# Fitting a minibinder to a copper-binding protein

The starting design was a 93-residue minibinder that could not be placed reliably on its target, a copper-binding protein. All structures and binding effects described here were computed, not measured in a laboratory.

Target sequence: MLRSAGLGLAGAVAGCSGSSNGDGSGGETSGDGWAGGTNVAMTDSLKFEPETLTVNVGDTVTWKTVDSVAHSVTAYEEKLPDGAAYFASGGFDSESAARGAYPEGSVGADETYSHTFETAGEFPYFCIPHESGMRGTIVVE

Starting binder: QEIEVTLLTQMYNPDYGKTFFDFVPELGDRKNSQAIAVVIDNVLRISLKDGKRWVTRIFDIDTDDPDYAEKAIEIAKREAKEMFREKYEREAQ

A model of the two together, with the target as the first chain:
């Protein structure tokens, strides 16, 4: 299989995923180029990429499981801005409902979950089975 | 011959008294190859996705046993190996 050098656009820290040329780390985005814009990749490294994503009110964020391991997208309910709609993959109305139903709501390989953010603020979230190391934030301006 | 599995994560959710384990097969390039085990209310459930549906096996487990998590892992690992084997045999047909 052919290797790829430098995938996609080398944006600065846009999408909250950056690389230093001096470090020789991975590319600017992950998976098949899914991360970036209003997209978040969920990876076999058990991470949301980018970990922090800034969007505008009214934007739709789409998460995709880009590798083999299934993940979930689950908002920390008590940490959401006042009046914000709850979100969780599988369409649950509360954090306790999402946690209780797991593995329902899992986003499997190449599957996606989307949410439209209509309230400004910070929206921390996590993957249920991988919560200790797999957390992210959507910043809505 | 046998499908070996690796325990990927183990997590206790104190809000529900739930313990999660997930296992992946060592034949590592198979997409959607994950088995998830949950212990809650003296029940161990092991689930694996087969197409659009979760196929589930269920066992009693004594959560008052201080070793219940270790015992649940042993059962879930054994069952996950069998469930992966059966899934791959179906897919090869």
């Amino acid at each position: 299989m052919l290797r790829s050098a430098g995938l996609g656009l080398a944006g600065a820290v846009a999408g909250c995923s950056g690389s230093s040329n001096g470090d020789g780390s991975g590319g600017e985005t992950s998976g098949d180029g899914w991360a970036g814009g209003t997209n978040v990749a969920m990876t076999d490294s058990l991470k949301f990429e980018p970990e922090t994503l800034t969007v505008n009110v009214g934007d739709t964020v789409t998460w995709k499981t880009v590798d083999s391991v299934a993940h979930s997208v689950t908002a920390y309910e008590e940490k959401l801005p006042d009046g914000a709609a709850y979100f969780a993959s599988g369409g649950f109305d509360s954090e306790s409902a999402a946690r209780g139903a797991y593995p329902e709501g899992s986003v499997g390989a190449d599957e996606t979950y989307s949410h439209t953010f209509e309230t400004a603020g910070e929206f921390p979230y996590f993957c249920i089975p991988h919560e200790s190391g797999m957390r992210g934030t959507i910043v809505v301006e | 011959q046998e499908i070996e599995v690796t325990l990927l994560t183990q997590m206790y959710n104190p809000d529900y008294g739930k313990t999660f384990f997930d296992f992946v097969p060592e034949l590592g390039d198979r997409k959607n190859s994950q088995a998830i085990a949950v212990v809650i209310d003296n029940v161990l459930r092991i689930s694996l996705k087969d197409g659009k549906r979760w196929v589930t096996r269920i066992f009693d487990i004594d959560t008052d046993d201080p070793d219940y998590a270790e015992k649940a892992i042993e059962i879930a690992k054994r069952e996950a190996k069998e469930m992966f084997r059966e899934k791959y045999e179906r897919e090869a047909q």

Each candidate was built on the current lead, the best design up to that point, and compared with it. Mutations always refer to the binder.

## The first two strands and a loop

Phe20→Leu changed a second-strand residue whose contacts were unknown, given the uncertain starting pose. The mutation was predicted to weaken binding. This candidate had no dependable pose either, so contacts could not explain the loss.

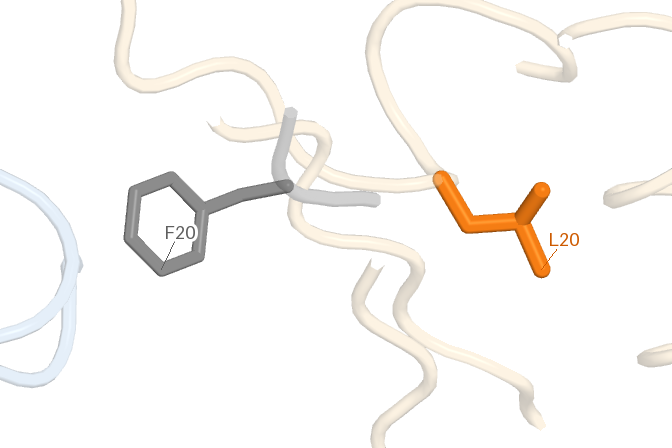
Phe20→Leu, with no target residue near enough to draw; close-ups show old side chains in gray, new ones in orange and target residues in blue. Each close-up shows one of several predicted models, with close polar atoms joined by dashes; the text counts only contacts that most of the models share.

Met11→Asp altered the first strand, where methionine likewise had no assignable partners. The modelled interaction got stronger, and this candidate became the current lead. Asp11 rested against target His130 and hydrogen-bonded to target Ser132, suggesting that a short polar side chain helped locate the binder on this loop.

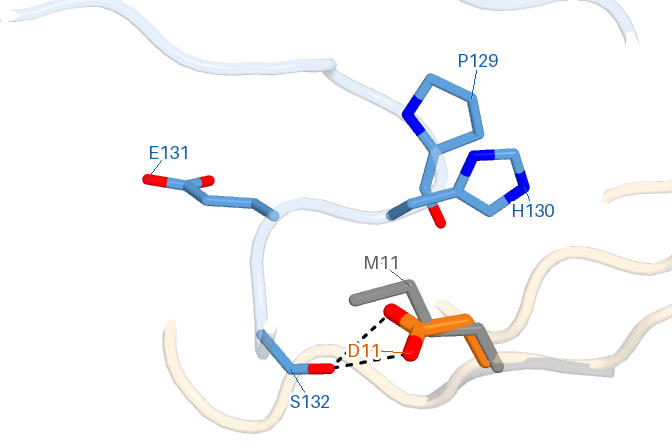
Met11→Asp beside target Pro129, His130, Glu131 and Ser132.

Gly51→Val replaced a loop residue with no consistent target contact. It was expected to hurt badly, and the binder lost its defined position. Glycine can adopt backbone angles that valine cannot, so the loop may have been strained.

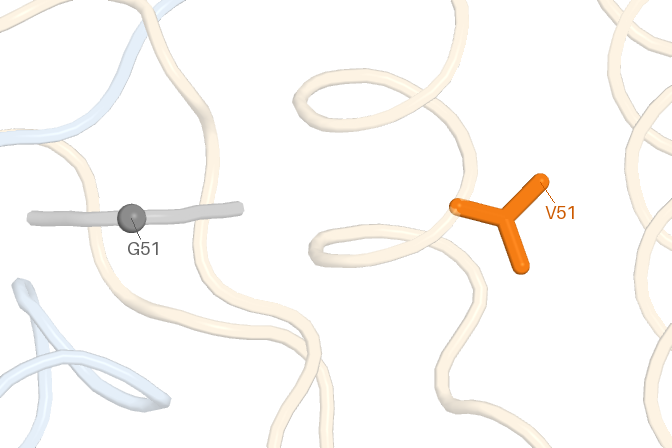
Gly51→Val laid onto the earlier pose, with no target residue near enough to draw.

## Across the binder's strands

Val38→Ile lengthened a fourth-strand side chain that had not reliably reached the target. It was predicted to strengthen binding and was carried forward. The pose shifted and Ile38 met target Tyr102, its extra carbon probably bringing a nonpolar surface within reach of the ring.

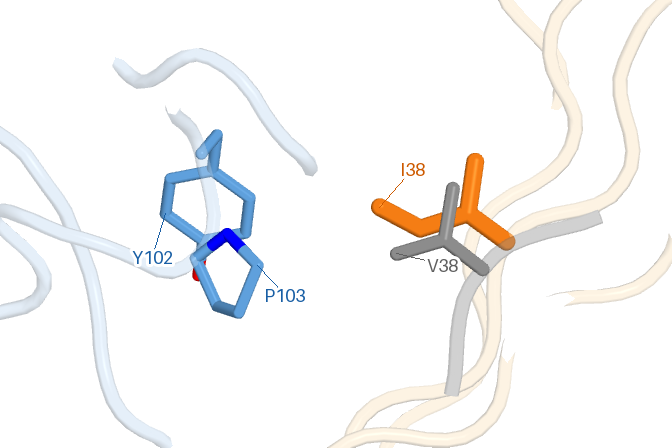
Val38→Ile with target Tyr102 and Pro103.

Arg30→Ser removed a third-strand charge that grazed target Ser68. Predicted binding was essentially unchanged, so the current lead stayed. Serine made no lasting contact, implying that the arginine had contributed little.

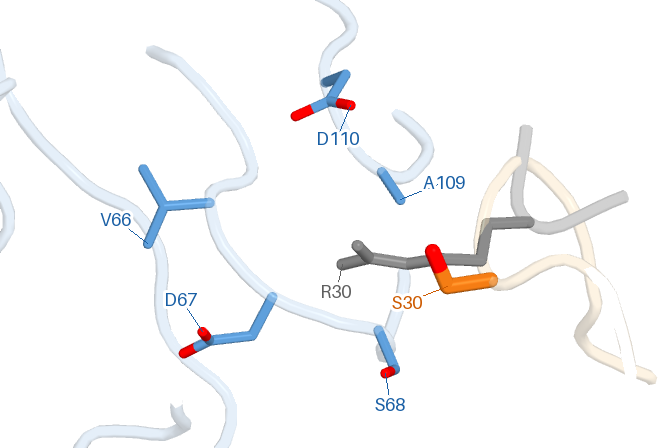
Arg30→Ser near target Ser68, Ala109 and Asp110.

Phe20→Ser took away a ring that by now lay against target Tyr102, Ile128 and Pro129. The modelled interaction held level, and Phe20 was retained. In a shifted pose, serine touched target Pro129 and hydrogen-bonded to its backbone. Binder Asp11 and Lys18 gained bonds to the target backbone at Ser132 and Ile128, respectively, although Lys18 also approached the like charge of target Arg99. The new bonds may have offset the lost packing.

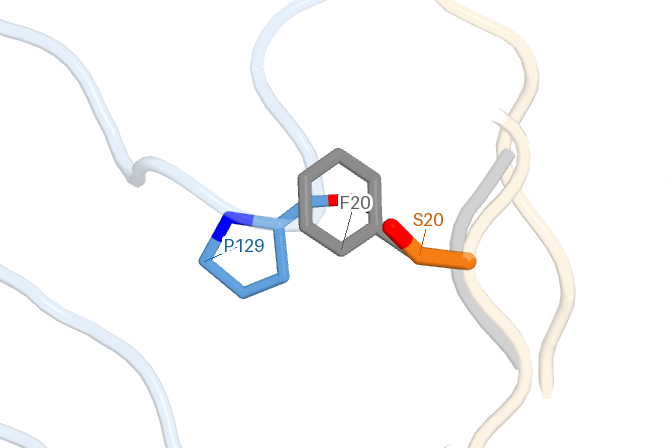
Phe20→Ser beside target Pro129.

Asp22→Asn + Val24→Leu changed the second strand, where Asp22 hydrogen-bonded to target His130 and Val24 had no regular partner. The pair was expected to help and joined the current lead. Asn22 only brushed target Val69, Ala70 and His130, while Leu24 remained unengaged. Elsewhere, binder Thr9 gained a hydrogen bond to target His130, and binder Gln34 to the backbone of target Ser68. Removing the charge may have allowed this rearrangement, but neither mutation was tested alone.

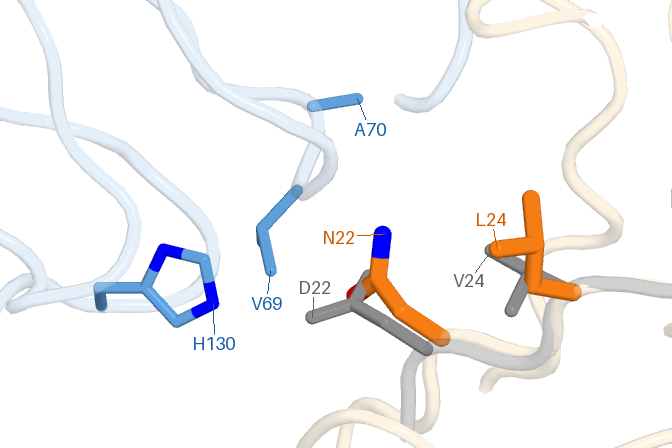
Asp22→Asn + Val24→Leu with target Val69, Ala70 and His130.

Asn32→Tyr enlarged a third-strand residue that skimmed target Gly108 and Ala109. The modelled interaction strengthened, making this the current lead. Tyrosine itself made only light contact with target Ala109 and Asp110, so the benefit may have been indirect. Binder Asn22 gained a hydrogen bond to the backbone of target Ala70. Meanwhile, binder Gln34 left target Ser68, Val69 and Ala70 to bond with Ser106 and lie against Gly108.

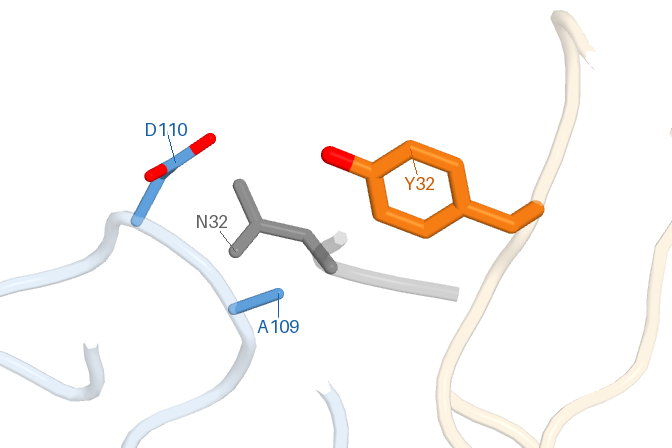
Asn32→Tyr near target Ala109 and Asp110.

## Around target Tyr102 and His130

Phe20→Arg put a charge in place of the ring nestled against target Tyr102, Ile128 and Pro129. It was predicted to weaken binding sharply. No reliable pose remained, plausibly because this largely nonpolar patch could accommodate a small neutral serine but not a long, charged side chain.

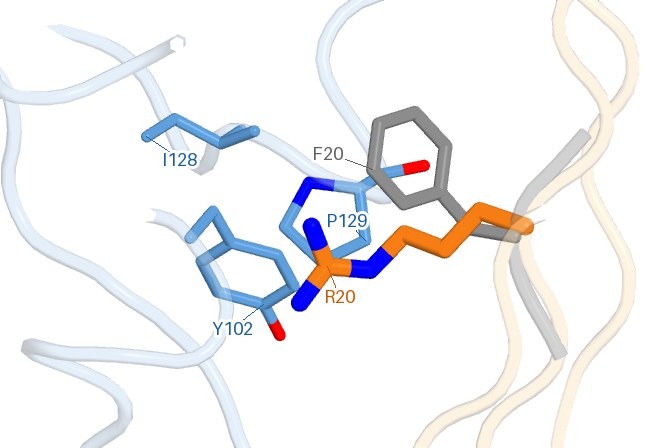
Phe20→Arg laid onto the earlier pose, with target Tyr102, Ile128 and Pro129.

Thr9→Asn + Asn22→Tyr changed two polar residues. Thr9 had touched target Leu46 and Val69 and hydrogen-bonded to His130, while Asn22 had bonded to the backbone of target Ala70. The modelled interaction got much weaker. Both replacements kept those bonds, and Tyr22 added packing against target Val69 and Ala70, but Asn9 lost contact with Val69.

Elsewhere, binder Leu8 left target Ser68, binder Gln34 lost its bond to target Ser106, and binder Asp11 switched its bond from target His130 to Ser132. Binder Trp54 gained a bond to the backbone of target Pro103. The pair seemed to disturb the surrounding fit, though neither mutation could be singled out.

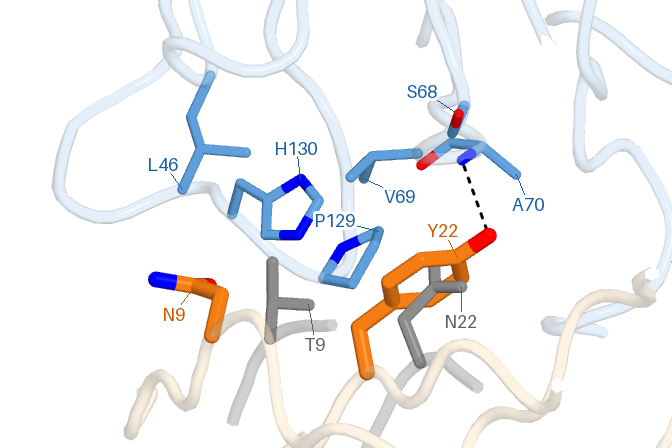
Thr9→Asn + Asn22→Tyr among target Leu46, Val69, Ala70 and His130.

Ile38→Asp introduced an acid where isoleucine leaned on target Tyr102. This was expected to hurt. Aspartate hardly reached the ring, and losing that nonpolar contact probably outweighed the gains elsewhere: a hydrogen bond from binder Arg45 to the backbone of target Tyr102, and a salt bridge between binder Lys49 and target Glu111.

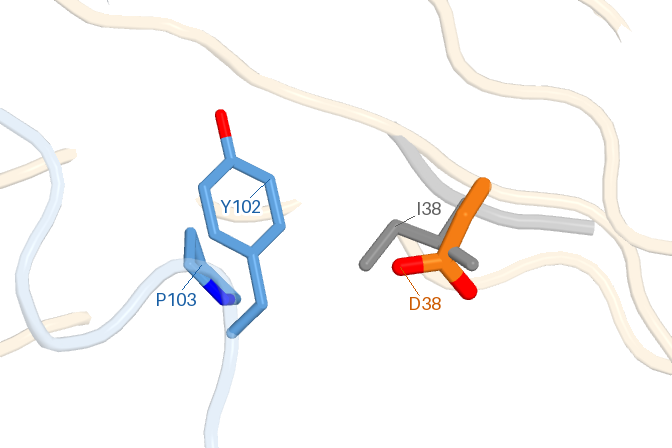
Ile38→Asp beside target Tyr102 and Pro103.

## Toward target Arg99 and Asp110

Tyr16→Gln changed a loop residue that both lay against target Arg99 and hydrogen-bonded to it. The prediction hardly moved, and Tyr16 stayed. Glutamine kept the packing without the bond, which suggested that the bond was dispensable.

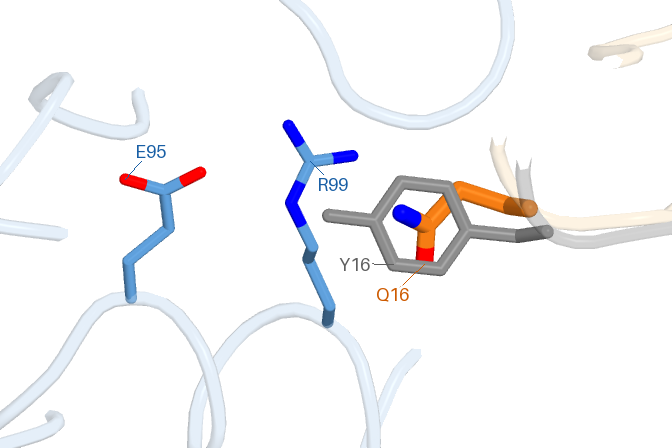
Tyr16→Gln with target Glu95 and Arg99.

Tyr32→Leu replaced the ring that lightly touched target Ala109 and Asp110. It was expected to make little difference and was not adopted. Leucine had no persistent contact, but binder Lys31 hydrogen-bonded to target Ser68, and binder Gln34 gained contacts with target Ala70 and the Ser106 backbone. An aromatic ring was apparently unnecessary here.

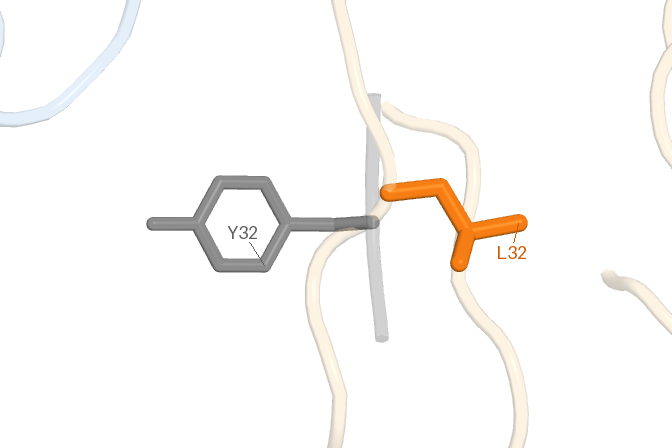
Tyr32→Leu, with no target residue near enough to draw.

## Where the strands meet the target's loops

Ile36→Ala trimmed a fourth-strand side chain resting on target Tyr102 and Pro103. Modelled binding remained similar, leaving the current lead in place. Alanine retained only Pro103, while binder Thr9 settled against target His130 and binder Asn22 hydrogen-bonded to target Tyr102, perhaps compensating.

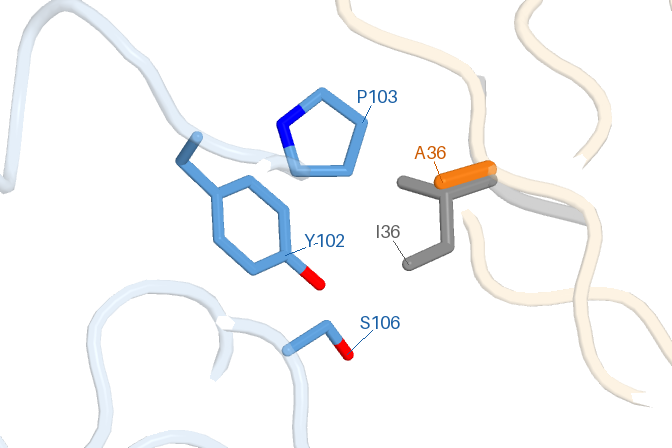
Ile36→Ala with target Tyr102, Pro103 and Ser106.

Asp11→Thr neutralized a residue that touched and hydrogen-bonded to target His130. The predicted effect was negligible, and Asp11 was kept. Threonine bonded to the backbone of target Pro129 instead, and binder Gln34 picked up contact with target Ala70. A short hydrogen-bonding side chain seemed to matter more than negative charge.

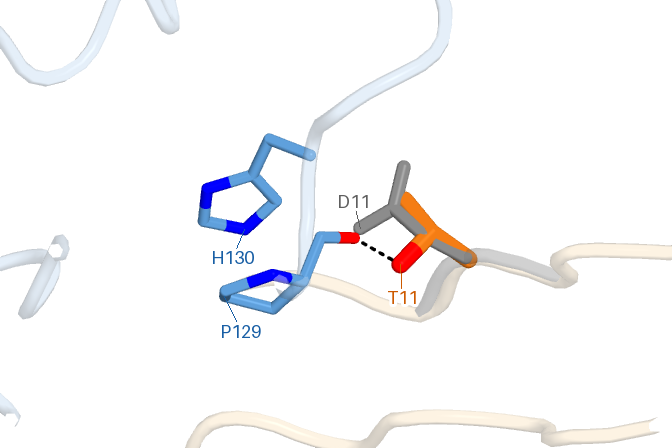
Asp11→Thr beside target Pro129 and His130.

Asn22→Met replaced the residue bonded to the backbone of target Ala70. The modelled interaction was about as strong as before, so Asn22 remained. Methionine lay against target Ala70 and Pro129, while binder Asp11 lost its bond to target His130. Nonpolar packing may have substituted for hydrogen bonding.

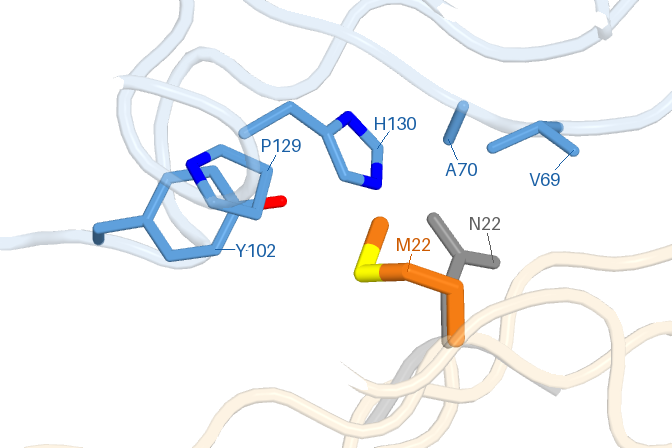
Asn22→Met among target Val69, Ala70, Tyr102, Pro129 and His130.

Gln34→Met changed a fourth-strand residue that hydrogen-bonded to target Ser106 and sat against Gly108. Expected neither to help nor to hurt, it was not carried forward. Methionine contacted target Ala70 and Gly108, apparently another even trade of a bond for packing.

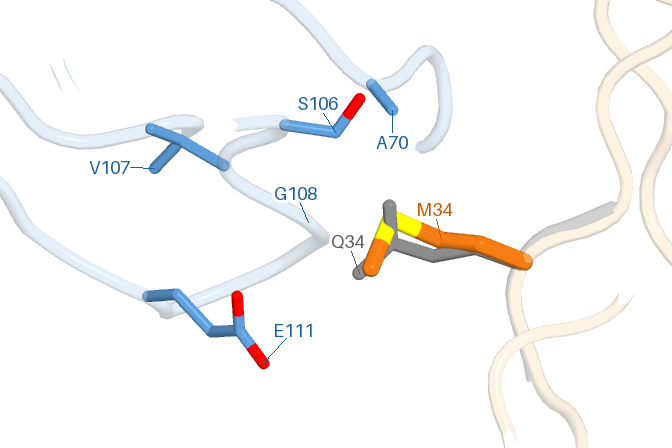
Gln34→Met near target Ala70, Ser106 and Gly108.

Leu8→His placed a polar ring on the first strand, where leucine fitted against target Ser68 and Val69. It was predicted to weaken binding. The pose shifted and histidine kept only Val69, suggesting that leucine's shape and nonpolar surface suited this loop better.

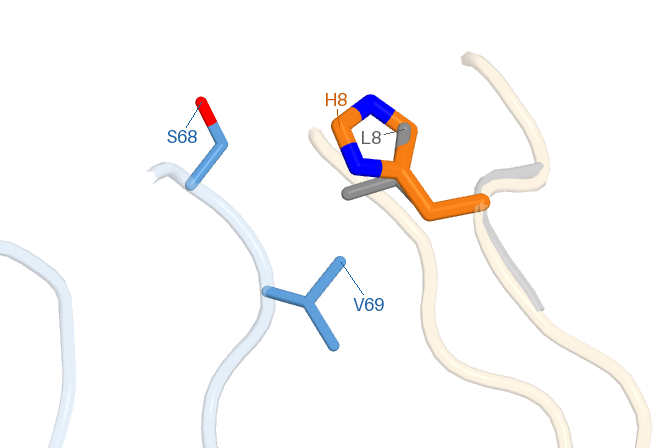
Leu8→His beside target Ser68 and Val69.

## The whole interface

The best design combined Met11→Asp + Asp22→Asn + Val24→Leu + Asn32→Tyr + Val38→Ile. Its predicted binding was far stronger than the starting design's, and its interface was modelled with confidence.

Final binder: QEIEVTLLTQDYNPDYGKTFFNFLPELGDRKYSQAIAIVIDNVLRISLKDGKRWVTRIFDIDTDDPDYAEKAIEIAKREAKEMFREKYEREAQ

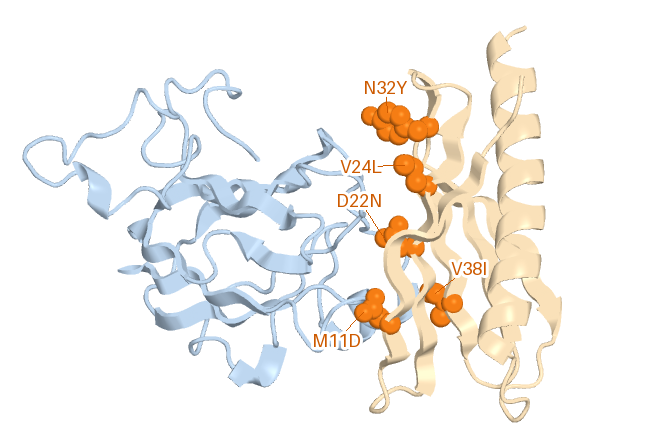
The final complex, with the target in pale blue, the binder in pale orange and side chains that differ from the start as orange spheres.

The predictions favored a binder with nonpolar packing around target Tyr102 and short polar side chains near target His130. Binder Phe20, Ile36 and Ile38 covered the first patch, with Trp54 nearby on target Pro103. Position 38 preferred isoleucine to valine or aspartate, whereas 36 tolerated alanine and 20, in an earlier lead, serine. At the polar patch, binder Thr9 and Asp11 bonded to target His130, and binder Asn13 to target Glu131. Threonine served about equally well at 11.

Elsewhere on the binder, leucine suited position 8, positions 22 and 34 accepted either an amide or methionine, and 16 and 32 did not need their rings. The changes to avoid, according to the predictions, were arginine at 20 (and, with less structural support, leucine), aspartate at 38, histidine at 8, valine in place of Gly51, and Asn9 combined with Tyr22.